Biochemist: What surface does the binder cover, and what are the starting sequences?

Target, antitoxin HicB from Anaerobiospirillum thomasii: MGLLKHTNKNMDISDYLTYPAIIKENDGVFLVEIKNDGSCSKCFDTFYTEGVSLENAIAMAQDCILTMVDGLIKEREMVPGGKVDLQNKTHLITLKYHQAIKIMLRNLMIQERYRPVDICKKLNISSQKLNQILDLYKSTNIDDLAMCFDCINKPLKIGC

Starting minibinder, 81 residues: SREEEAEEILKFAEKAAKKYKGDFEIKDKEAVLERLKKMKKRWEKVPDEEDPFKFVHHFLIKAFKNFSKEELREIIKELFE

Co-folded model of the target and the binder:
């Protein structure tokens, strides 16, 4: 039982919904350092960006996370989750729910060795349709996402 | 090498840029280089800066909105001269 828990990687949407960031002002610019949980296969352990104000830096951090996610997806790499940082004052950079769910689905596909073509075949949908469902920049019907989770035998579970 | 590292980052950034929906405000190559020089100077003060390309990743993805890979390669080459 204990060994199975160590080998069974449970993914939680909260790992991809928020990323802690350190934001420091330097010479009128807000430097942003975003930590990850180290689950990536070694692409990056920290993301960097900057903004012209605190509000802009937070927006730049959100944009930065999405661009790094897209890059990792194109390389078929696991996307790291947010890293807990209890020692530093951090800002929480929040993604949209559909974005976090899509990141989790992509990570599960890699973990379970499902390619996009495998999903298309099982659901009898075009690659264009699947690309629309998984697009980080467009809202997606939750039922379409749930079908993708069912397809890989990882039913989407929603709690409250 | 520095050239190999730059090429890997450009390859990564180019792939991410295909889906990028944001705007990039800089239209002039010289302005891009000037902005990168200022960023480099600010980021040189960050601890653990052994990767000289760490600060450019997000910027390069956005820059593909207005510039070709060849243009960005030349800008990066000049940045680290």
């Amino acid at each position: 039982m204990g060994l199975l828990k160590h080998t069974n990687k449970n993914m939680d949407i909260s790992d991809y919904l928020t990323y802690p960031a350190i934001i420091k002002e330097n010479d009128g610019v807000f430097l942003v350092e975003i930590k990850n949980d180290g689950s990536c296969s070694k692409c990056f352990d920290t993301f960097y960006t900057e903004g012209v104000s605190l509000e802009n830096a937070i927006a730049m951090a959100q944009d930065c996370i999405l661009t790094m996610v897209d890059g990792l997806i194109k390389e078929r790499e696991m996307v790291p989750g947010g890293k807990v940082d209890l020692q530093n004052k951090t800002h929480l950079i929040t993604l949209k729910y559909h974005q976090a769910i899509k990141i989790m689905l992509r990570n599960l596909m890699i973990q379970e060795r499902y390619r996009p073509v495998d999903i298309c075949k099982k659901l009898n949908i075009s690659s264009q349709k699947l690309n629309q469902i998984l697009d980080l920049y467009k809202s997606t019907n939750i039922d379409d996402l749930a079908m993708c989770f069912d397809c890989i035998n990882k039913p989407l579970k929603i709690g409250c | 090498s520095r050239e190999e590292e730059a090429e890997e980052i450009l390859k990564f950034a180019e792939k991410a840029a295909k889906k990028y929906k944001g705007d990039f405000e800089i239209k002039d190559k010289e302005a891009v280089l000037e902005r990168l020089k200022k960023m480099k100077k600010r980021w040189e003060k960050v601890p653990d800066e052994e990767d000289p390309f760490k600060f450019v990743h997000h910027f390069l993805i956005k820059a593909f909105k207005n510039f070709s890979k060849e243009e960005l390669r030349e800008i990066i080459k000049e940045l680290f001269e």

Structural biologist: It covers a target helix bearing both acidic and nonpolar side chains, along with neighbouring strands and loops. The structures are predictions, and every change in binding is computed from them rather than measured.

Biochemist: What does K15I do to the starting design?

Structural biologist: It is predicted to diminish binding. Lys15, in the binder's first helix, forms a salt bridge with target Glu75. Isoleucine cannot pair with an acid, which may explain the loss, though the mutant has no reliable pose.

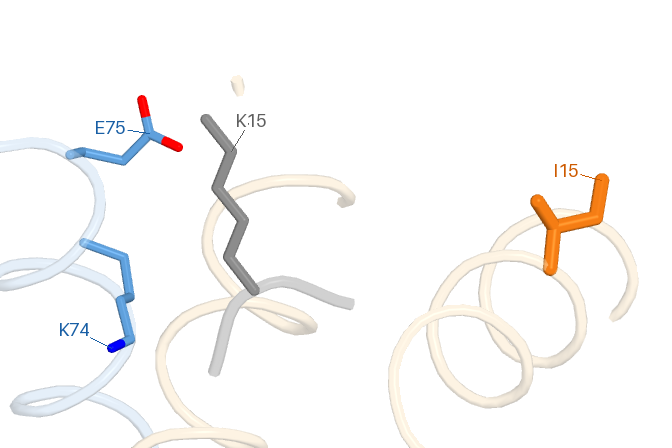
K15I overlaid on the earlier pose, with the old side chain gray, the new one orange, and target Lys74 and Glu75 blue. These views use one predicted model apiece and draw its polar contacts as dashes; the text counts only contacts that most of the models share.

Biochemist: And R42P/K54H?

Structural biologist: The pair is predicted to diminish binding sharply. Binder Arg42, in the second helix, touches target Val29 and pairs with Glu50, while Lys54, in the third, rests on target Tyr48. Proline could disrupt the helix, but the mutant's placement is uncertain and neither mutation is isolated.

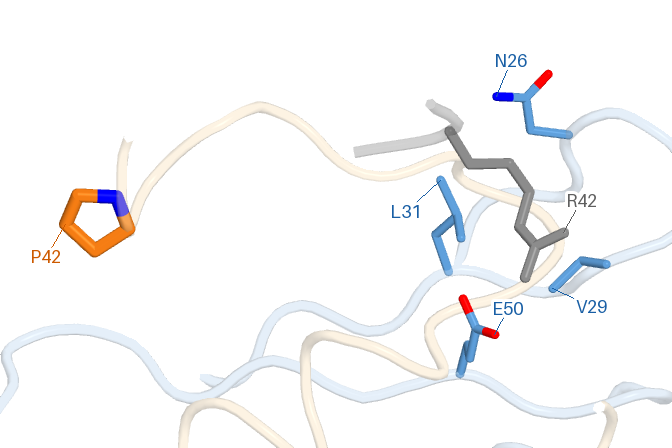
R42P overlaid on the earlier pose, near target Val29, Leu31 and Glu50.

Biochemist: What about K21A/M39H?

Structural biologist: Predicted binding falls steeply. The binder's loop residue Lys21 lies against target Tyr137, and its second-helix Met39 against target Glu50. Either contact could suffer, but no dependable pose emerges.

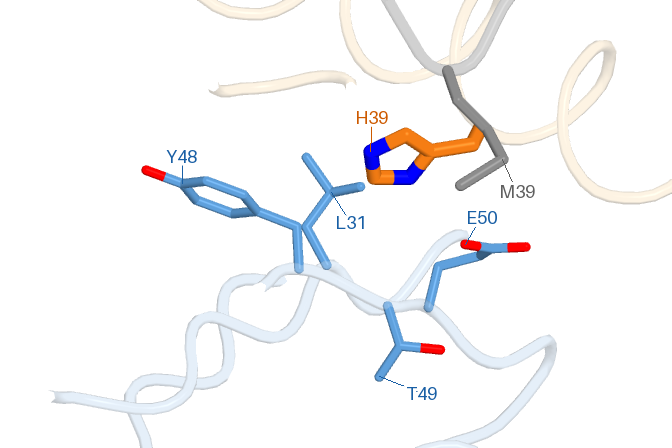
M39H beside target Tyr48, Thr49 and Glu50.

Biochemist: How does Y20H fare?

Structural biologist: It is expected to diminish binding. From a binder loop, Tyr20 hydrogen-bonds to target Asp63 and lies against Thr67. The shorter histidine may not reach as well, although its position is unresolved.

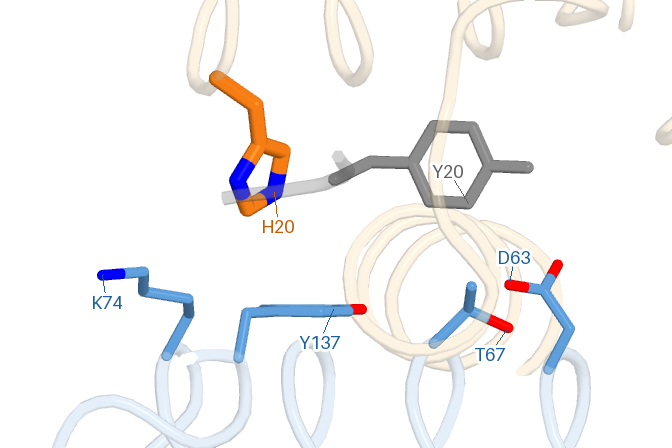
Y20H overlaid on the earlier pose, near target Asp63 and Thr67.

Biochemist: And K15R/H58W?

Structural biologist: Together they greatly diminish predicted binding. Binder His58, in the third helix, hydrogen-bonds to target Thr49 and Asp63 amid Met60, Cys64 and Thr67. Tryptophan may be too bulky there, but the pose is unreliable and the binder's partner for target Glu75 changes too.

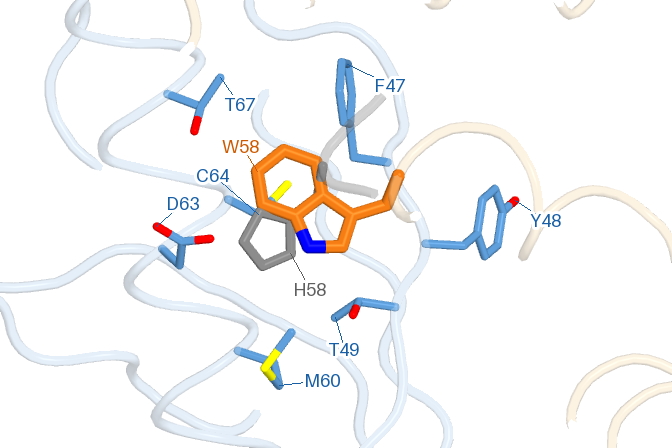
H58W among target Thr49, Met60, Asp63, Cys64 and Thr67.

Biochemist: What does K62R do?

Structural biologist: It is predicted to boost binding greatly, and this mutant replaces the starting design as the running best. Lys62, in the binder's third helix, only grazes target Met60 and Asp63. Arginine settles against Met60 and forms a salt bridge with target Glu50, probably helped by its longer reach and broad charged tip.

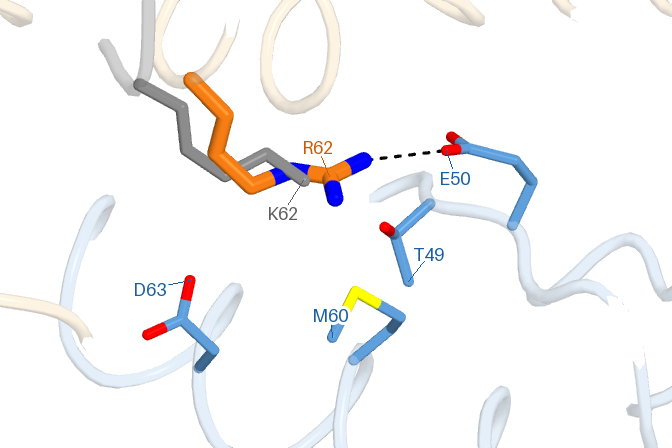
K62R near target Glu50, Met60 and Asp63.

Biochemist: What happens with R42K on that background?

Structural biologist: Predicted binding is essentially unchanged, so arginine stays. Binder Arg42 now rests on target Leu31, whereas lysine merely brushes Glu33. That packing seems dispensable here.

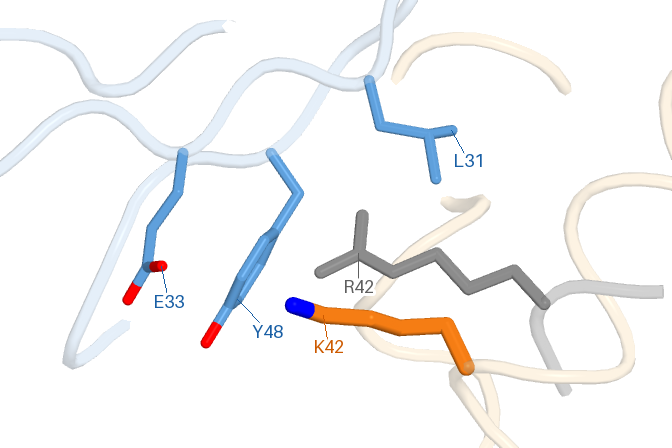
R42K near target Leu31 and Glu33.

Biochemist: And M39S?

Structural biologist: It is predicted to diminish binding severely. Binder Met39 lies against target Glu50, and the much smaller serine may leave a gap, though there is no trustworthy pose to confirm it.

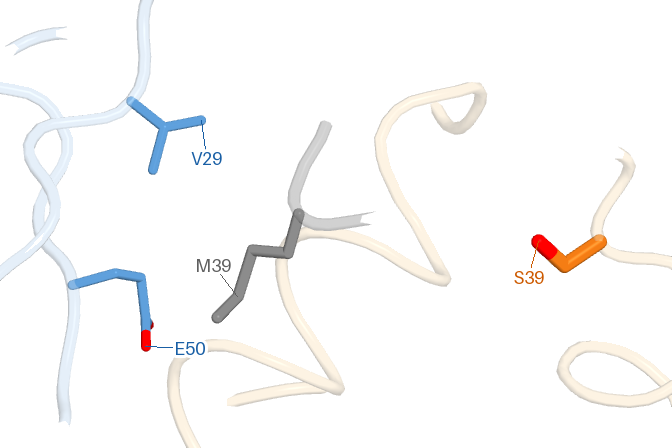
M39S overlaid on the earlier pose, near target Val29 and Glu50.

Biochemist: What about E5D/M39S?

Structural biologist: This pair is predicted to boost binding and becomes the running best. Position 5, in the binder's first helix, has no persistent target contact as either acid. Ser39 gives up methionine's packing, and binder Arg62 loses its bridge to target Glu50. E5D is all that separates this mutant from the previous one, yet the contacts don't explain the reversal.

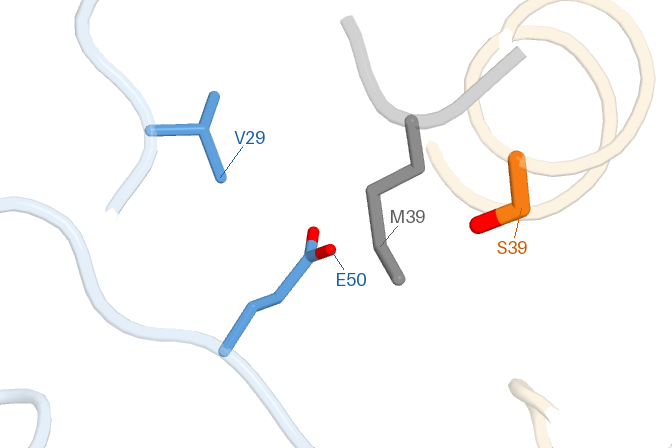
M39S near target Val29 and Glu50.

Biochemist: How does K15R/R42K compare?

Structural biologist: It strongly diminishes predicted binding. Beforehand, binder Lys15 touches target Lys74 and pairs with Glu75, while binder Arg42 has no lasting contact. Both mutations preserve charge, and with the mutant's placement uncertain, the cause is unclear.

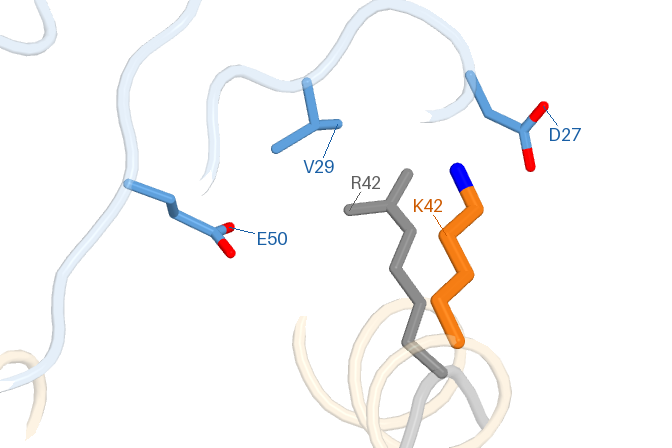
R42K overlaid on the earlier pose, near target Asp27, Val29 and Glu50.

Biochemist: And K19S/P47L?

Structural biologist: They are predicted to boost binding, and both enter the running best. Lys19, in the binder's first helix, sits near the like-charged target Arg106, whereas serine hydrogen-bonds to target Asp70 and Lys74. In a binder loop, leucine reaches target Tyr48, which proline did not steadily touch. Binder Trp43 also gains contact with that ring as Phe55 loses it. Relieved repulsion, new hydrogen bonds and nonpolar packing could all contribute.

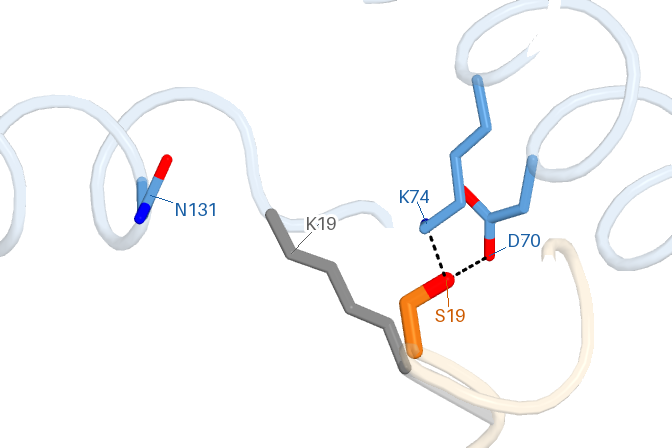
K19S near target Asp70 and Lys74.

Biochemist: What does F24Y/L47E do?

Structural biologist: The model has it diminishing binding substantially. The binder's loop residue Phe24 covers target Ala59, Met60 and Asp63; tyrosine loses Ala59. Glutamate at binder position 47 lets go of target Tyr48. Salt bridges appear elsewhere, but binder Ser39, Arg42 and Trp43 lose contacts with the target's strands. Added polarity may suit these packing sites poorly, though either mutation could be responsible.

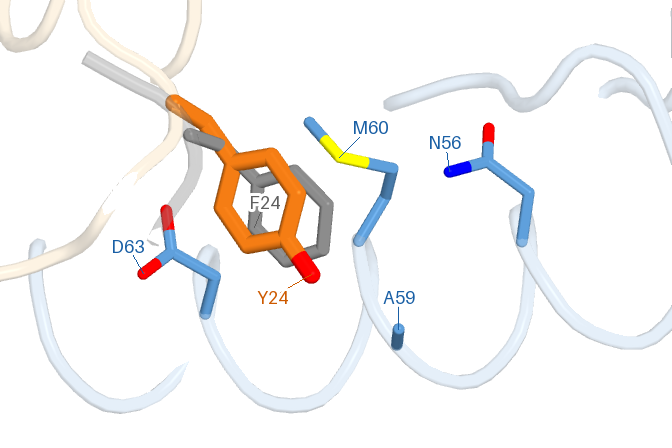
F24Y near target Ala59, Met60 and Asp63.

Biochemist: What about K15R alone?

Structural biologist: It leaves predicted binding about level and is not kept. Like lysine, arginine lies against target Lys74 and pairs with Glu75, so either positive side chain seems to serve in this background.

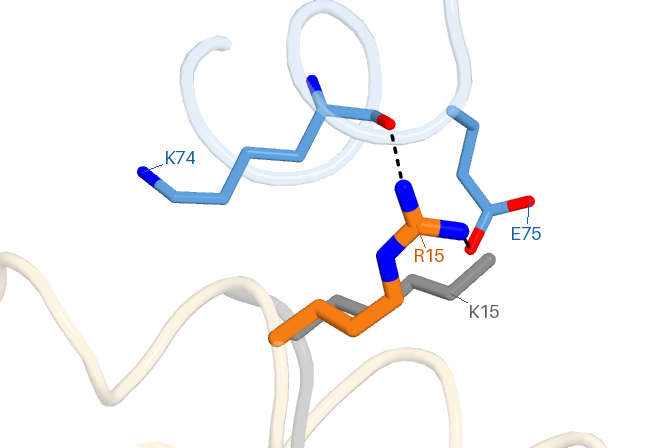
K15R beside target Lys74 and Glu75.

Biochemist: And K21Q?

Structural biologist: There is little predicted change, so lysine remains. Binder Lys21 pairs with target Asp135 but also sits near the positive Lys138. Glutamine keeps the packing on target Tyr137 while shedding both attraction and repulsion, which may roughly cancel.

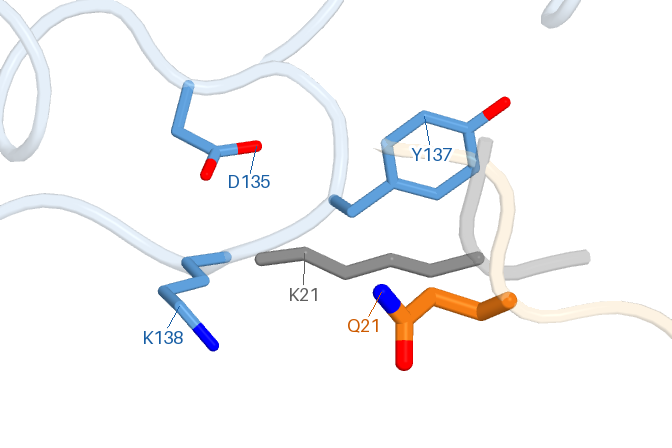
K21Q near target Asp135, Tyr137 and Lys138.

Biochemist: How does R62F fare?

Structural biologist: It is expected to diminish binding heavily. Binder Arg62 rests on target Met60, while phenylalanine only skims Met60 and Asp63. Binder His58 gains a backbone hydrogen bond with target Tyr48, but binder Phe12 and Lys15 lose packing on the target helix. Since lysine also does poorly, arginine's shape probably matters beyond its charge.

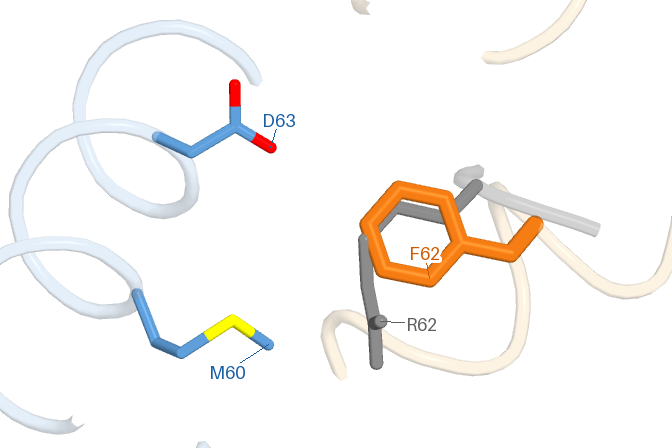
R62F near target Met60 and Asp63.

Biochemist: What about E25K/F55A?

Structural biologist: Predicted binding holds roughly steady, and neither is adopted. The binder's loop position 25 has no stable target contact with either charge. In its third helix, Phe55 hardly reaches target Tyr48, while alanine sits against it. Binder Lys15 and Ser19 gain packing, perhaps offsetting the loss of polar links to target Asp70 and Asp135.

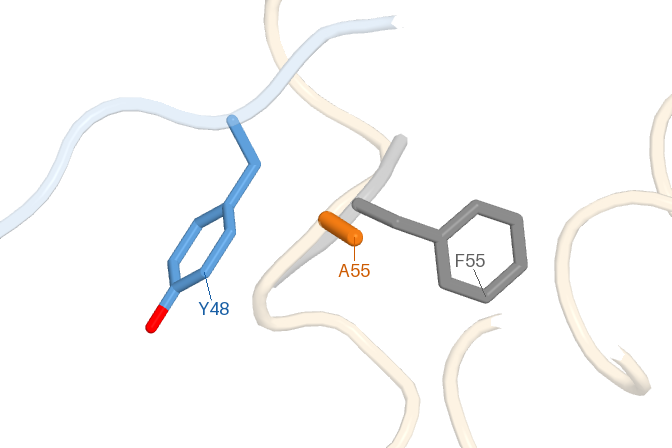
F55A beside target Tyr48.

Biochemist: And A16Y/L47Q?

Structural biologist: That combination is predicted to diminish binding. Ala16, in the binder's first helix, lightly touches the target helix. Tyrosine presses on target Met68 and Gly71, while binder Phe12 loses Gly71, Leu72 and Glu75, suggesting that the rings compete for space. Binder Gln47 also keeps only faint contact with target Tyr48, so the blame cannot be assigned.

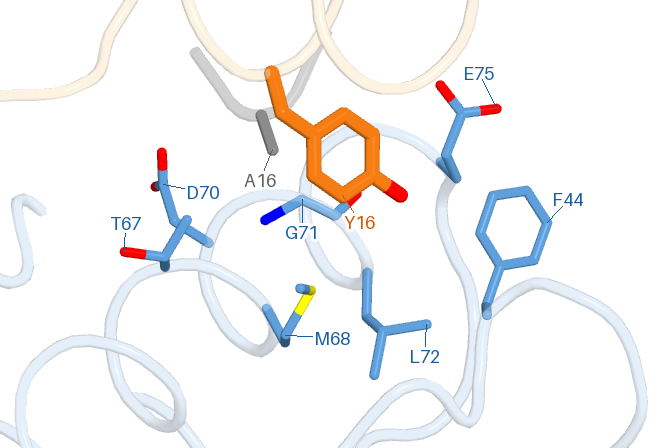
A16Y near target Met68, Gly71, Leu72 and Glu75.

Biochemist: Which design is best overall?

Structural biologist: The one carrying E5D/K19S/M39S/P47L/K62R. Its interface is modelled with confidence, and it is predicted to bind far better than the starting design.

Final binder: SREEDAEEILKFAEKAAKSYKGDFEIKDKEAVLERLKKSKKRWEKVLDEEDPFKFVHHFLIRAFKNFSKEELREIIKELFE

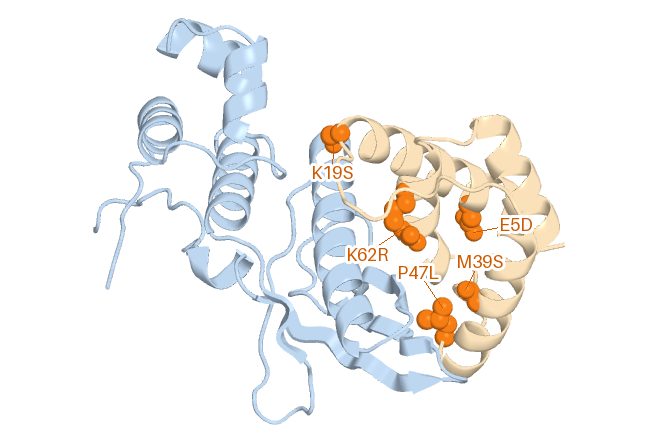
The final complex, with the target pale blue, the binder pale orange and side chains that differ from the start as orange spheres.

Biochemist: What does this target want from a binder?

Structural biologist: Along the target helix, the predictions favor arginine at binder position 62 against Met60, histidine at 58 bonding to Thr49 and Asp63, and tyrosine at 20 reaching Asp63. They also favor a positive side chain at 15 facing Glu75. Binder Phe12 and Phe24 supply aromatic packing, though neither is varied alone.

The best design also has a small polar serine at 19 by target Asp70 and Lys74, and nonpolar leucine at 47 beside Trp43 on target Tyr48, two changes supported as a pair. Binder Ser39 hydrogen-bonds to target Glu50, but is favored only alongside Asp5.

The predictions argue against isoleucine at binder position 15, histidine at 20, and lysine or phenylalanine at 62. More tentatively, since these come only in pairs, they discourage bulky rings at 16 and 58, proline at 42, and polar replacements for Leu47.